# Nanobody design against a bacterial nucleotidyltransferase family protein

The target is a bacterial nucleotidyltransferase family protein, or possibly one domain of it: MVENLNKKGLQNTLKYRIITNMNIQTITALEKALKDENILKKYNLEKIGIFGSFARGEKANDIDFYIDLENYNINNLINLKKDLEKITEKEVDIMIKKYANPIVLYRAQKDMKYVTQ

The starting nanobody, numbered sequentially rather than by an antibody scheme: QVQLQESGGGLVQAGGSLRLSCAASGRIFSDYYIGWFRQAPGKEREFVATILWSDGSTYYTDSVKGRFTISRDNAKNTVYLQMNSLKPDDTAVYYCAARNMFQGRRRRAEYVQYWGQGTQVTVSS

Structure prediction before any mutation:
Amino acid sequence: MVENLNKKGLQNTLKYRIITNMNIQTITALEKALKDENILKKYNLEKIGIFGSFARGEKANDIDFYIDLENYNINNLINLKKDLEKITEKEVDIMIKKYANPIVLYRAQKDMKYVTQ
Amino acid sequence: QVQLQESGGGLVQAGGSLRLSCAASGRIFSDYYIGWFRQAPGKEREFVATILWSDGSTYYTDSVKGRFTISRDNAKNTVYLQMNSLKPDDTAVYYCAARNMFQGRRRRAEYVQYWGQGTQVTVSS
């Protein structure tokens, strides 16, 4: 009994180390990471958009996310940003439709990729 | 009406230090980034550092990491940029900048909603 718990704890530690060392460089890898961490469910999102250089497959130091919400809690969105930064190990910016410049949003939508539940 | 007032610029020898201040007024800034861009002669404005007012998270351009520290004083509605180990390449007009956190792309000058007037920093060799 005790040995099995110790082995499971070690396996979880190794799993965590592997996950935290993953370098997320593609939309496919990002989608898997978001689903593994249940991010959309945790924040009650139907989908989240990704745009900019990361979405185009270019080298990127940051990732731009887009959320189309009319009602939101600022603390939830701050926590979402922190969770996304932890998962991706990159700087994260979130654009919300209400605050978006329409021209910026129009351009973003041309290369936008969505992750859904 | 939103006002951003910088102070603390000047002439300093290489290796020296300066502290810039940006006093912000005219609205509640809780969901804003307030920070600094700089513009050297003949160059575009470039991002230096910013702080998210609500949680104090800080972000820096690579060339200033370890030398510059951004901070805030909630009671005074003021953001500070402590600049240590200054180099001639840090010579520029430094602008306070404010923008809502949910406009995206915190490092981009075109997303800035409010600019200060600028303060000159000159680092002599």

Nothing here has been measured, and all structures and effects on binding are computed predictions.

Design 1. The starting nanobody is the first template. G104L replaces a CDR3 glycine that grazes the target's Asp93, Ile94 and Met95. The predicted effect is strongly negative. The nanobody can no longer be placed reliably, probably because the loop runs too close to this target strand to accommodate leucine.

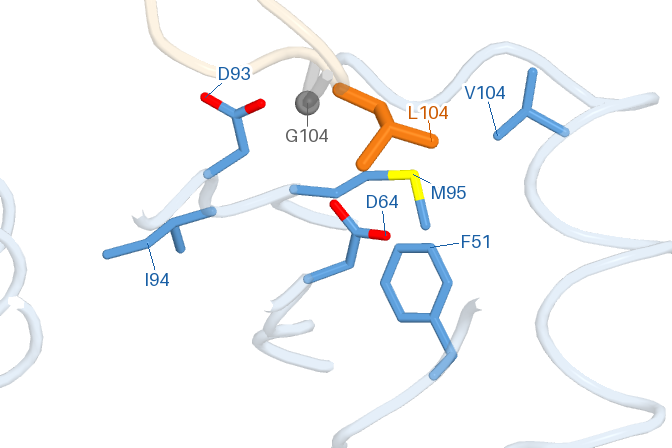
G104L near target Asp93, Ile94 and Met95, with the old residue gray, the new one orange and target residues blue. Here and below, any dashes link polar atoms that lie close in one sampled model; a bond that most other predictions lack is treated as absent in the text.

Design 2. N100D puts an acid in CDR3 where asparagine rests against the target's Tyr99. This is a much poorer predicted binder. Asp100 makes no lasting contact, and the binder's Gln103 also leaves Tyr99. The two side chains are nearly the same shape, so the likely problem is a charge that prefers water to an aromatic surface.

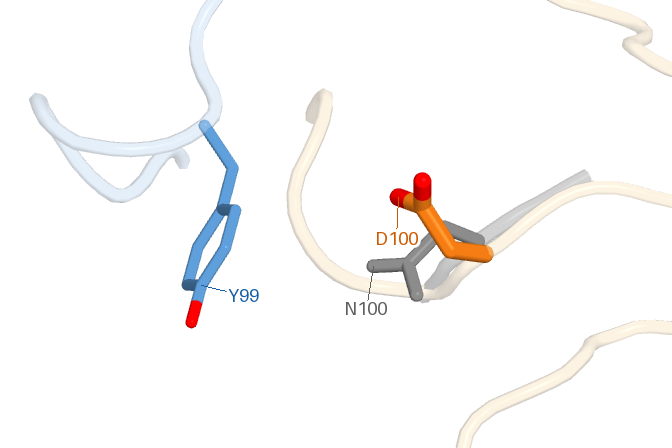
N100D beside target Tyr99.

Design 3. Q103E changes the other CDR3 amide lying against the target's Tyr99. It is computed to be highly unfavorable. Glu103 still touches the ring, so the contacts offer no explanation, though partly burying a carboxylate may be costly.

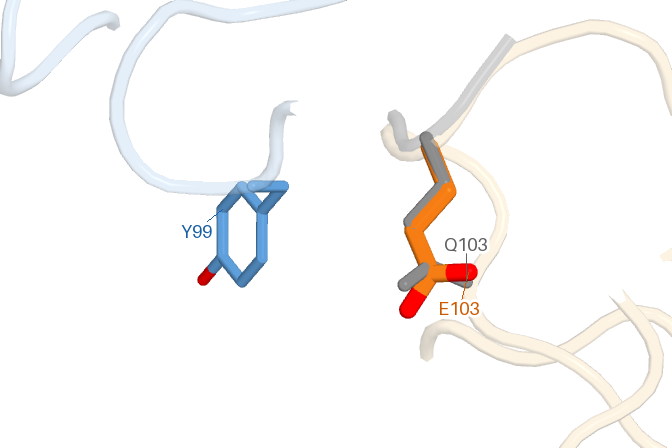
Q103E beside target Tyr99.

Design 4. R106E reverses a CDR3 charge. The arginine forms salt bridges with the target's Glu85 and Asp93, hydrogen-bonds to the Val92 backbone and sits near Lys81, while its own backbone bonds to Asp93. The design is predicted to bind more weakly. Glu106 only brushes the target's Val104, and contacts shift elsewhere, with binder Asp55 losing its salt bridge to target Lys82. Repulsion from the acidic patch plausibly displaces the loop.

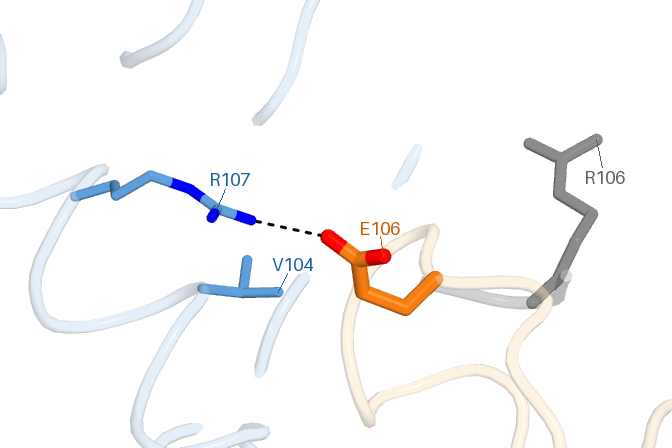
R106E near target Val104 and Arg107, with the old binder laid onto the new pose.

Design 5. R106F exchanges the same arginine, the partner of target Glu85 and Asp93, for an aromatic ring. The predicted effect is negative. Phe106 keeps the backbone hydrogen bond and lies against the target's Glu91 and Asp93, but a rigid, bulky ring may fit poorly among these carboxylates.

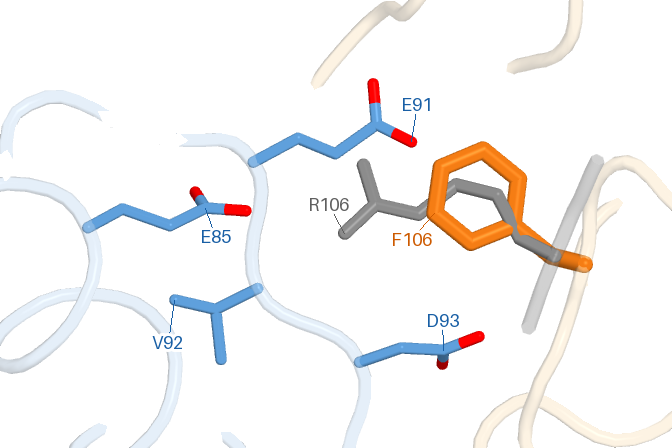
R106F with target Glu85, Glu91, Val92 and Asp93.

Design 6. S57R lengthens a CDR2 residue that has no stable contact with the target. The result is a poorer predicted binder. Arg57 gains a salt bridge to the target's Glu85 but also lands beside Lys81 and Lys82, whose repulsion may outweigh it.

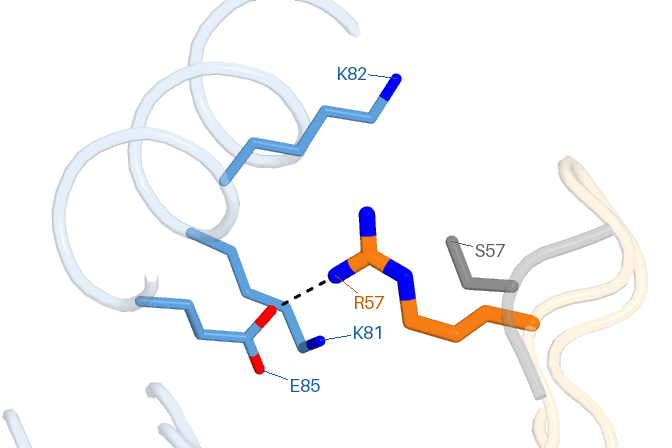
S57R with target Lys81, Lys82 and Glu85.

Design 7. N100W places an indole where the CDR3 asparagine meets the target's Tyr99. The change is computed to be unfavorable. Trp100 contacts target Ile96 and Tyr99, and binder Gln103 gains a hydrogen bond to the Tyr99 backbone, but binder Phe102 loses its own contact with that tyrosine. The large ring seems to compete with existing packing.

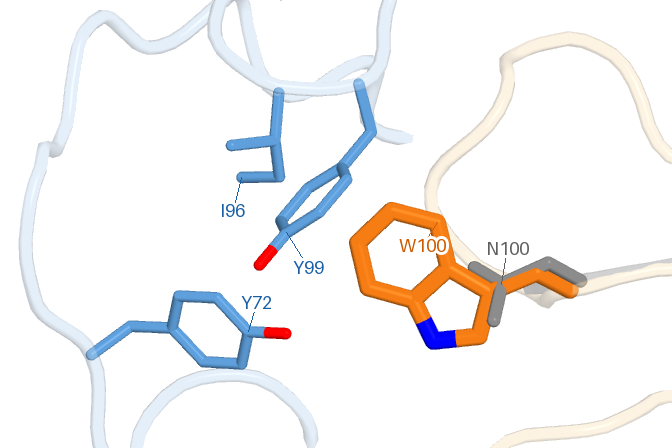
N100W with target Tyr72, Ile96 and Tyr99.

Design 8. D55V in CDR2 comes with F102Y, G104R and R107W in CDR3. In the template, Asp55 and Arg107 pair with target Lys82 and Glu91 respectively, and Gly104 skims the strand. Phe102 sits among target Ile74, Leu77, Ile96 and Tyr99, with a main-chain hydrogen bond to Ile96. The combination is predicted to bind far more weakly. No dependable binding mode emerges. Crowding at position 104 would be consistent with design 1, but the four changes cannot be separated.

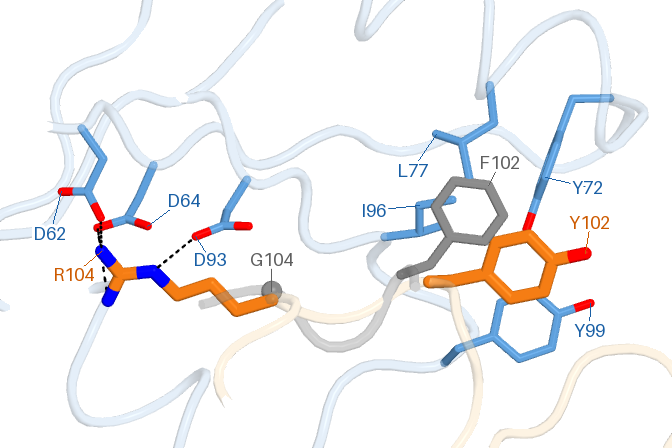
F102Y and G104R amid target residues including Asp64, Leu77, Asp93 and Ile96.

Design 9. G104A adds just a methyl group to the glycine beside the target's Asp93 to Met95. Its predicted effect is negative. The complex still forms in the model, with Ala104 against target Phe51 and Asp64. Even a methyl may crowd this spot, or the loop may need a backbone conformation that suits glycine.

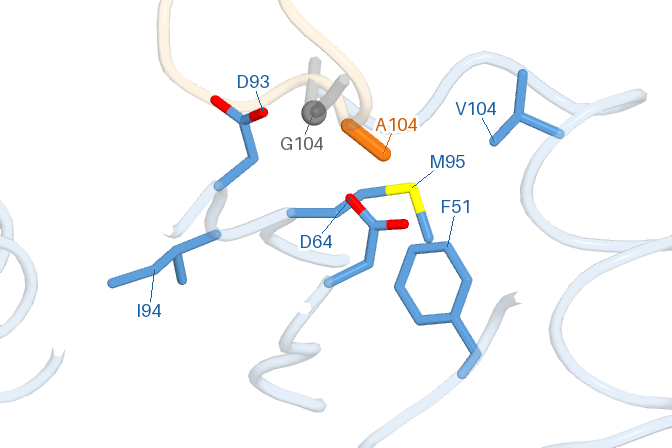
G104A with target Phe51, Asp64 and Asp93 to Met95.

Design 10. R107A trims the CDR3 arginine that pairs with the target's Glu91. This design is a poorer predicted binder. Ala107 has no persistent contact, and neighboring Arg106 loses its salt bridge to target Glu85, suggesting that Arg107 helps hold this stretch of loop in place.

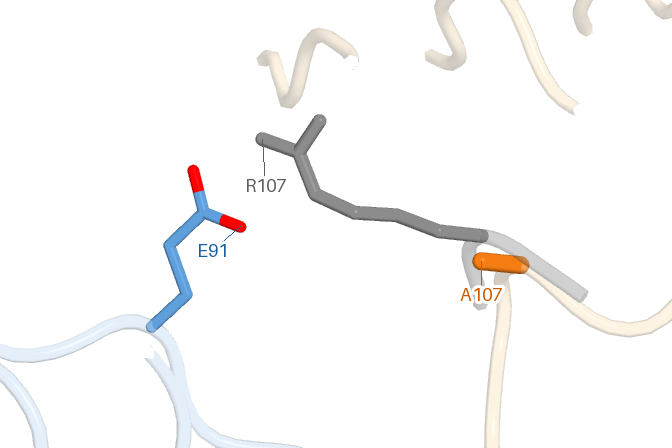
R107A beside target Glu91.

Design 11. R106M substitutes a flexible, neutral chain for the arginine that bridges target Glu85 and Asp93 near Lys81. The predicted effect is positive, and this becomes the template. Met106 keeps the backbone hydrogen bond to Asp93, and both it and binder Arg107 lie against target Glu91. The salt bridges at position 106 are evidently dispensable. Methionine may relieve repulsion from Lys81 while fitting the surface more easily than phenylalanine does.

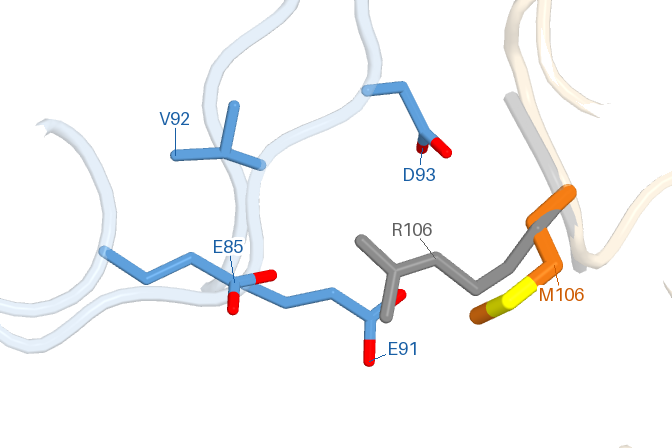
R106M with target Glu85, Glu91, Val92 and Asp93.

Design 12. Q103A shortens the CDR3 glutamine resting on the target's Tyr99. The design is predicted to bind more tightly and is the new template, with R106M retained. Ala103 hardly touches the target, but binder Gly104 gains a main-chain hydrogen bond to target Ile94, and binder Phe102 reaches target Ile78. Meanwhile Asp55 and Tyr59 in CDR2 lose their polar links to target Lys82 and Lys81. A small side chain probably lets CDR3 settle closer to the strand, repaying those losses.

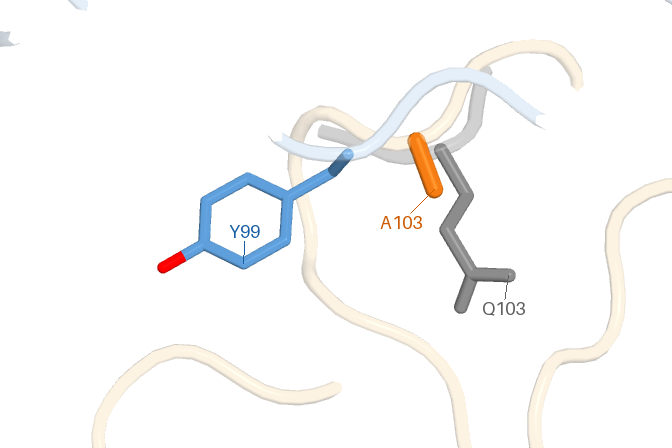
Q103A beside target Tyr99.

Design 13. S57T adds a methyl to the CDR2 serine, which still lacks a regular target partner. The predicted effect is essentially neutral, and the template stays. Thr57 finds no partner either, which probably explains the indifference, although binder Arg107 loses some packing against target Glu91.

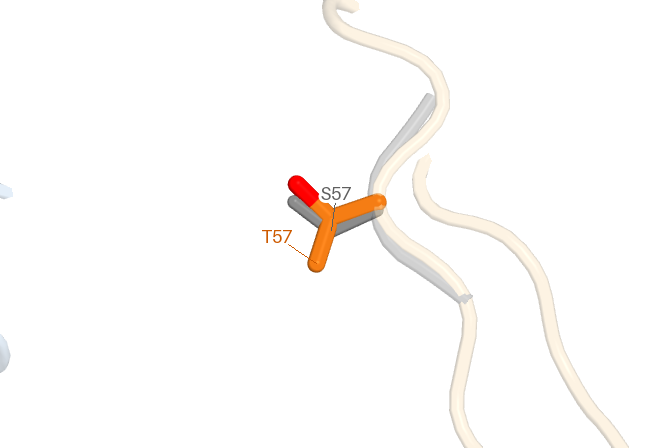
S57T, with no target residue close enough to be drawn.

Design 14. Y111F removes the hydroxyl from the CDR3 tyrosine that leans on the target's Val104. This is computed to be unfavorable. Phe111 keeps the same contact, so whatever the hydroxyl contributes is not apparent from the interface contacts.

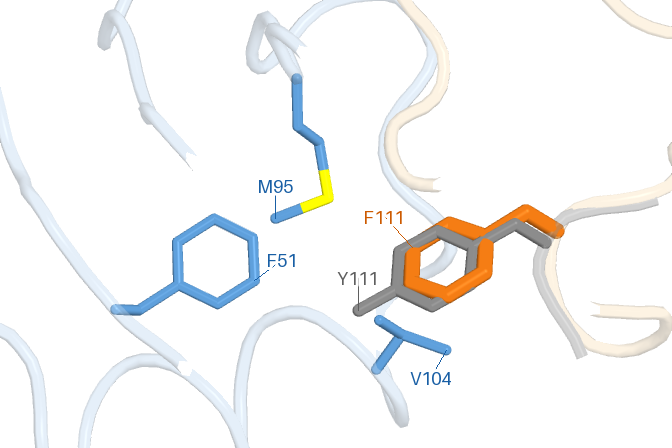
Y111F with target Phe51, Met95 and Val104.

Design 15. G104R, this time alone, replaces the glycine whose backbone now bonds to the target's Ile94. The result is a far poorer predicted binder. As with leucine, no convincing complex is modelled. Target acids lie nearby, but there is presumably no room for an arginine to use them.

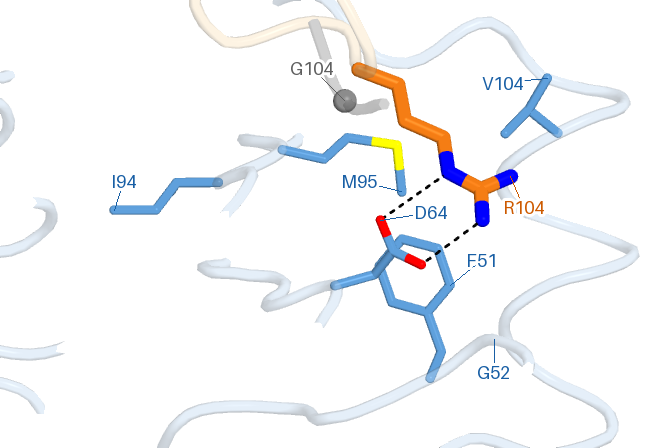
G104R with target Phe51, Asp64, Ile94 and Met95.

Design 16. R107N puts a short amide in place of the CDR3 arginine that lies along target Glu91 and forms a salt bridge with it. The nanobody is predicted to bind more weakly. Asn107 makes no sustained contact, and binder Met106 loses its backbone hydrogen bond to target Asp93. As with alanine, the disturbance spreads to the neighbor, so arginine's reach and charge both appear useful.

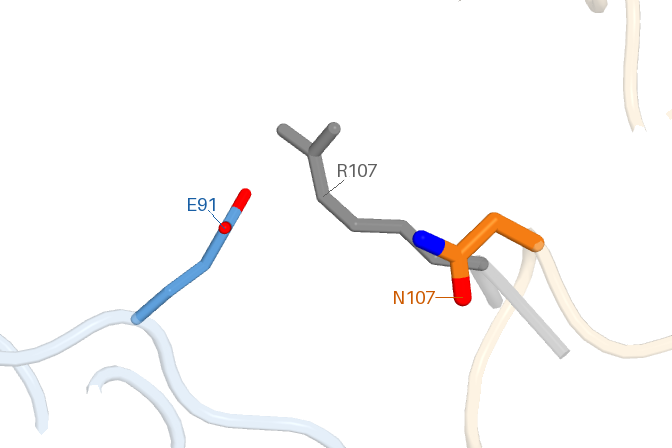
R107N beside target Glu91.

Design 17. F29D in CDR1, S54G and S57T in CDR2, and Q113K in CDR3 are made together. Gln113 lightly touches the target's Tyr99, and the other three have no consistent contact. The set is computed to be favorable and is carried forward. None of the new residues engages the target steadily, so the contacts do not explain the gain. S57T alone is neutral, and the other changes are not tested separately.

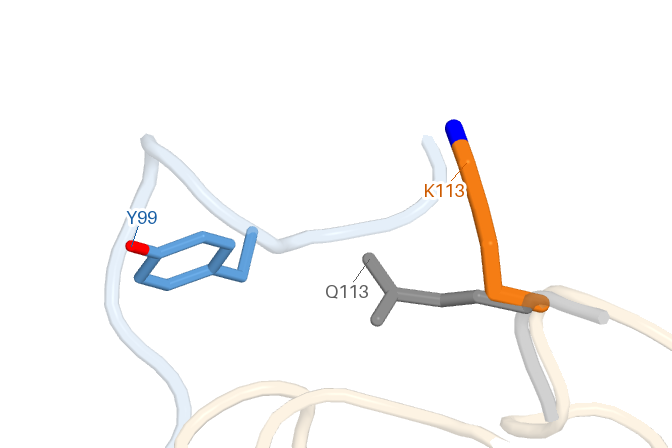
Q113K near target Tyr99.

Design 17 is the best overall and a far better predicted binder than the starting nanobody, with a confidently modelled interface. It carries F29D, S54G, S57T, Q103A, R106M and Q113K.

Its sequence: QVQLQESGGGLVQAGGSLRLSCAASGRIDSDYYIGWFRQAPGKEREFVATILWGDGTTYYTDSVKGRFTISRDNAKNTVYLQMNSLKPDDTAVYYCAARNMFAGRMRRAEYVKYWGQGTQVTVSS

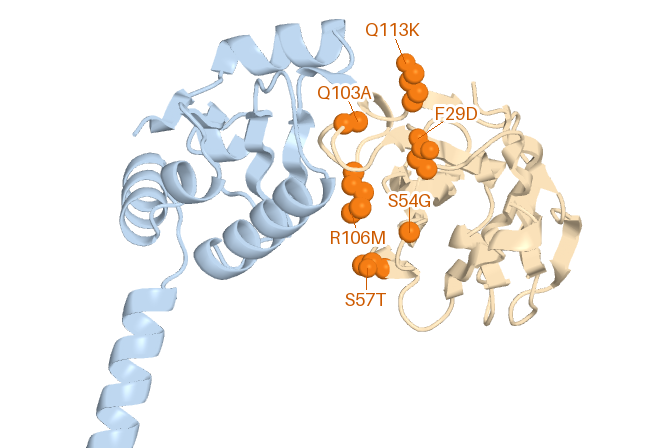
The final complex, with the target pale blue, the binder pale orange and side chains that differ from the start as orange spheres.

Against this target, the predictions favor a CDR3 that lies close along the strand from Asp93 to Ile96. The backbones of binder Phe102, Gly104 and Met106 hydrogen-bond to target Ile96, Ile94 and Asp93 respectively. Of the residues tried, glycine is preferred at 104, small, neutral alanine at 103, and flexible, uncharged methionine at 106.

Around that backbone pairing, the favored design combines hydrophobic packing with salt bridges. Binder Phe102 nestles among target Leu77, Ile78, Ile94 and Ile96, binder Met101 covers Ile78, and binder Arg105 pairs with target Asp64, although none of these three is changed on its own. Single changes support keeping the binder's Asn100 against target Tyr99, Arg107 against Glu91, and Tyr111, hydroxyl included, against Val104.

The predictions disfavor any added bulk at binder position 104, acids at 100, 103 or 106, large rings at 100 or 106, short neutral residues at 107, and arginine at 57 beside the target's lysines. Extra side-chain contacts often bring no predicted gain here, and a close backbone fit appears to matter more.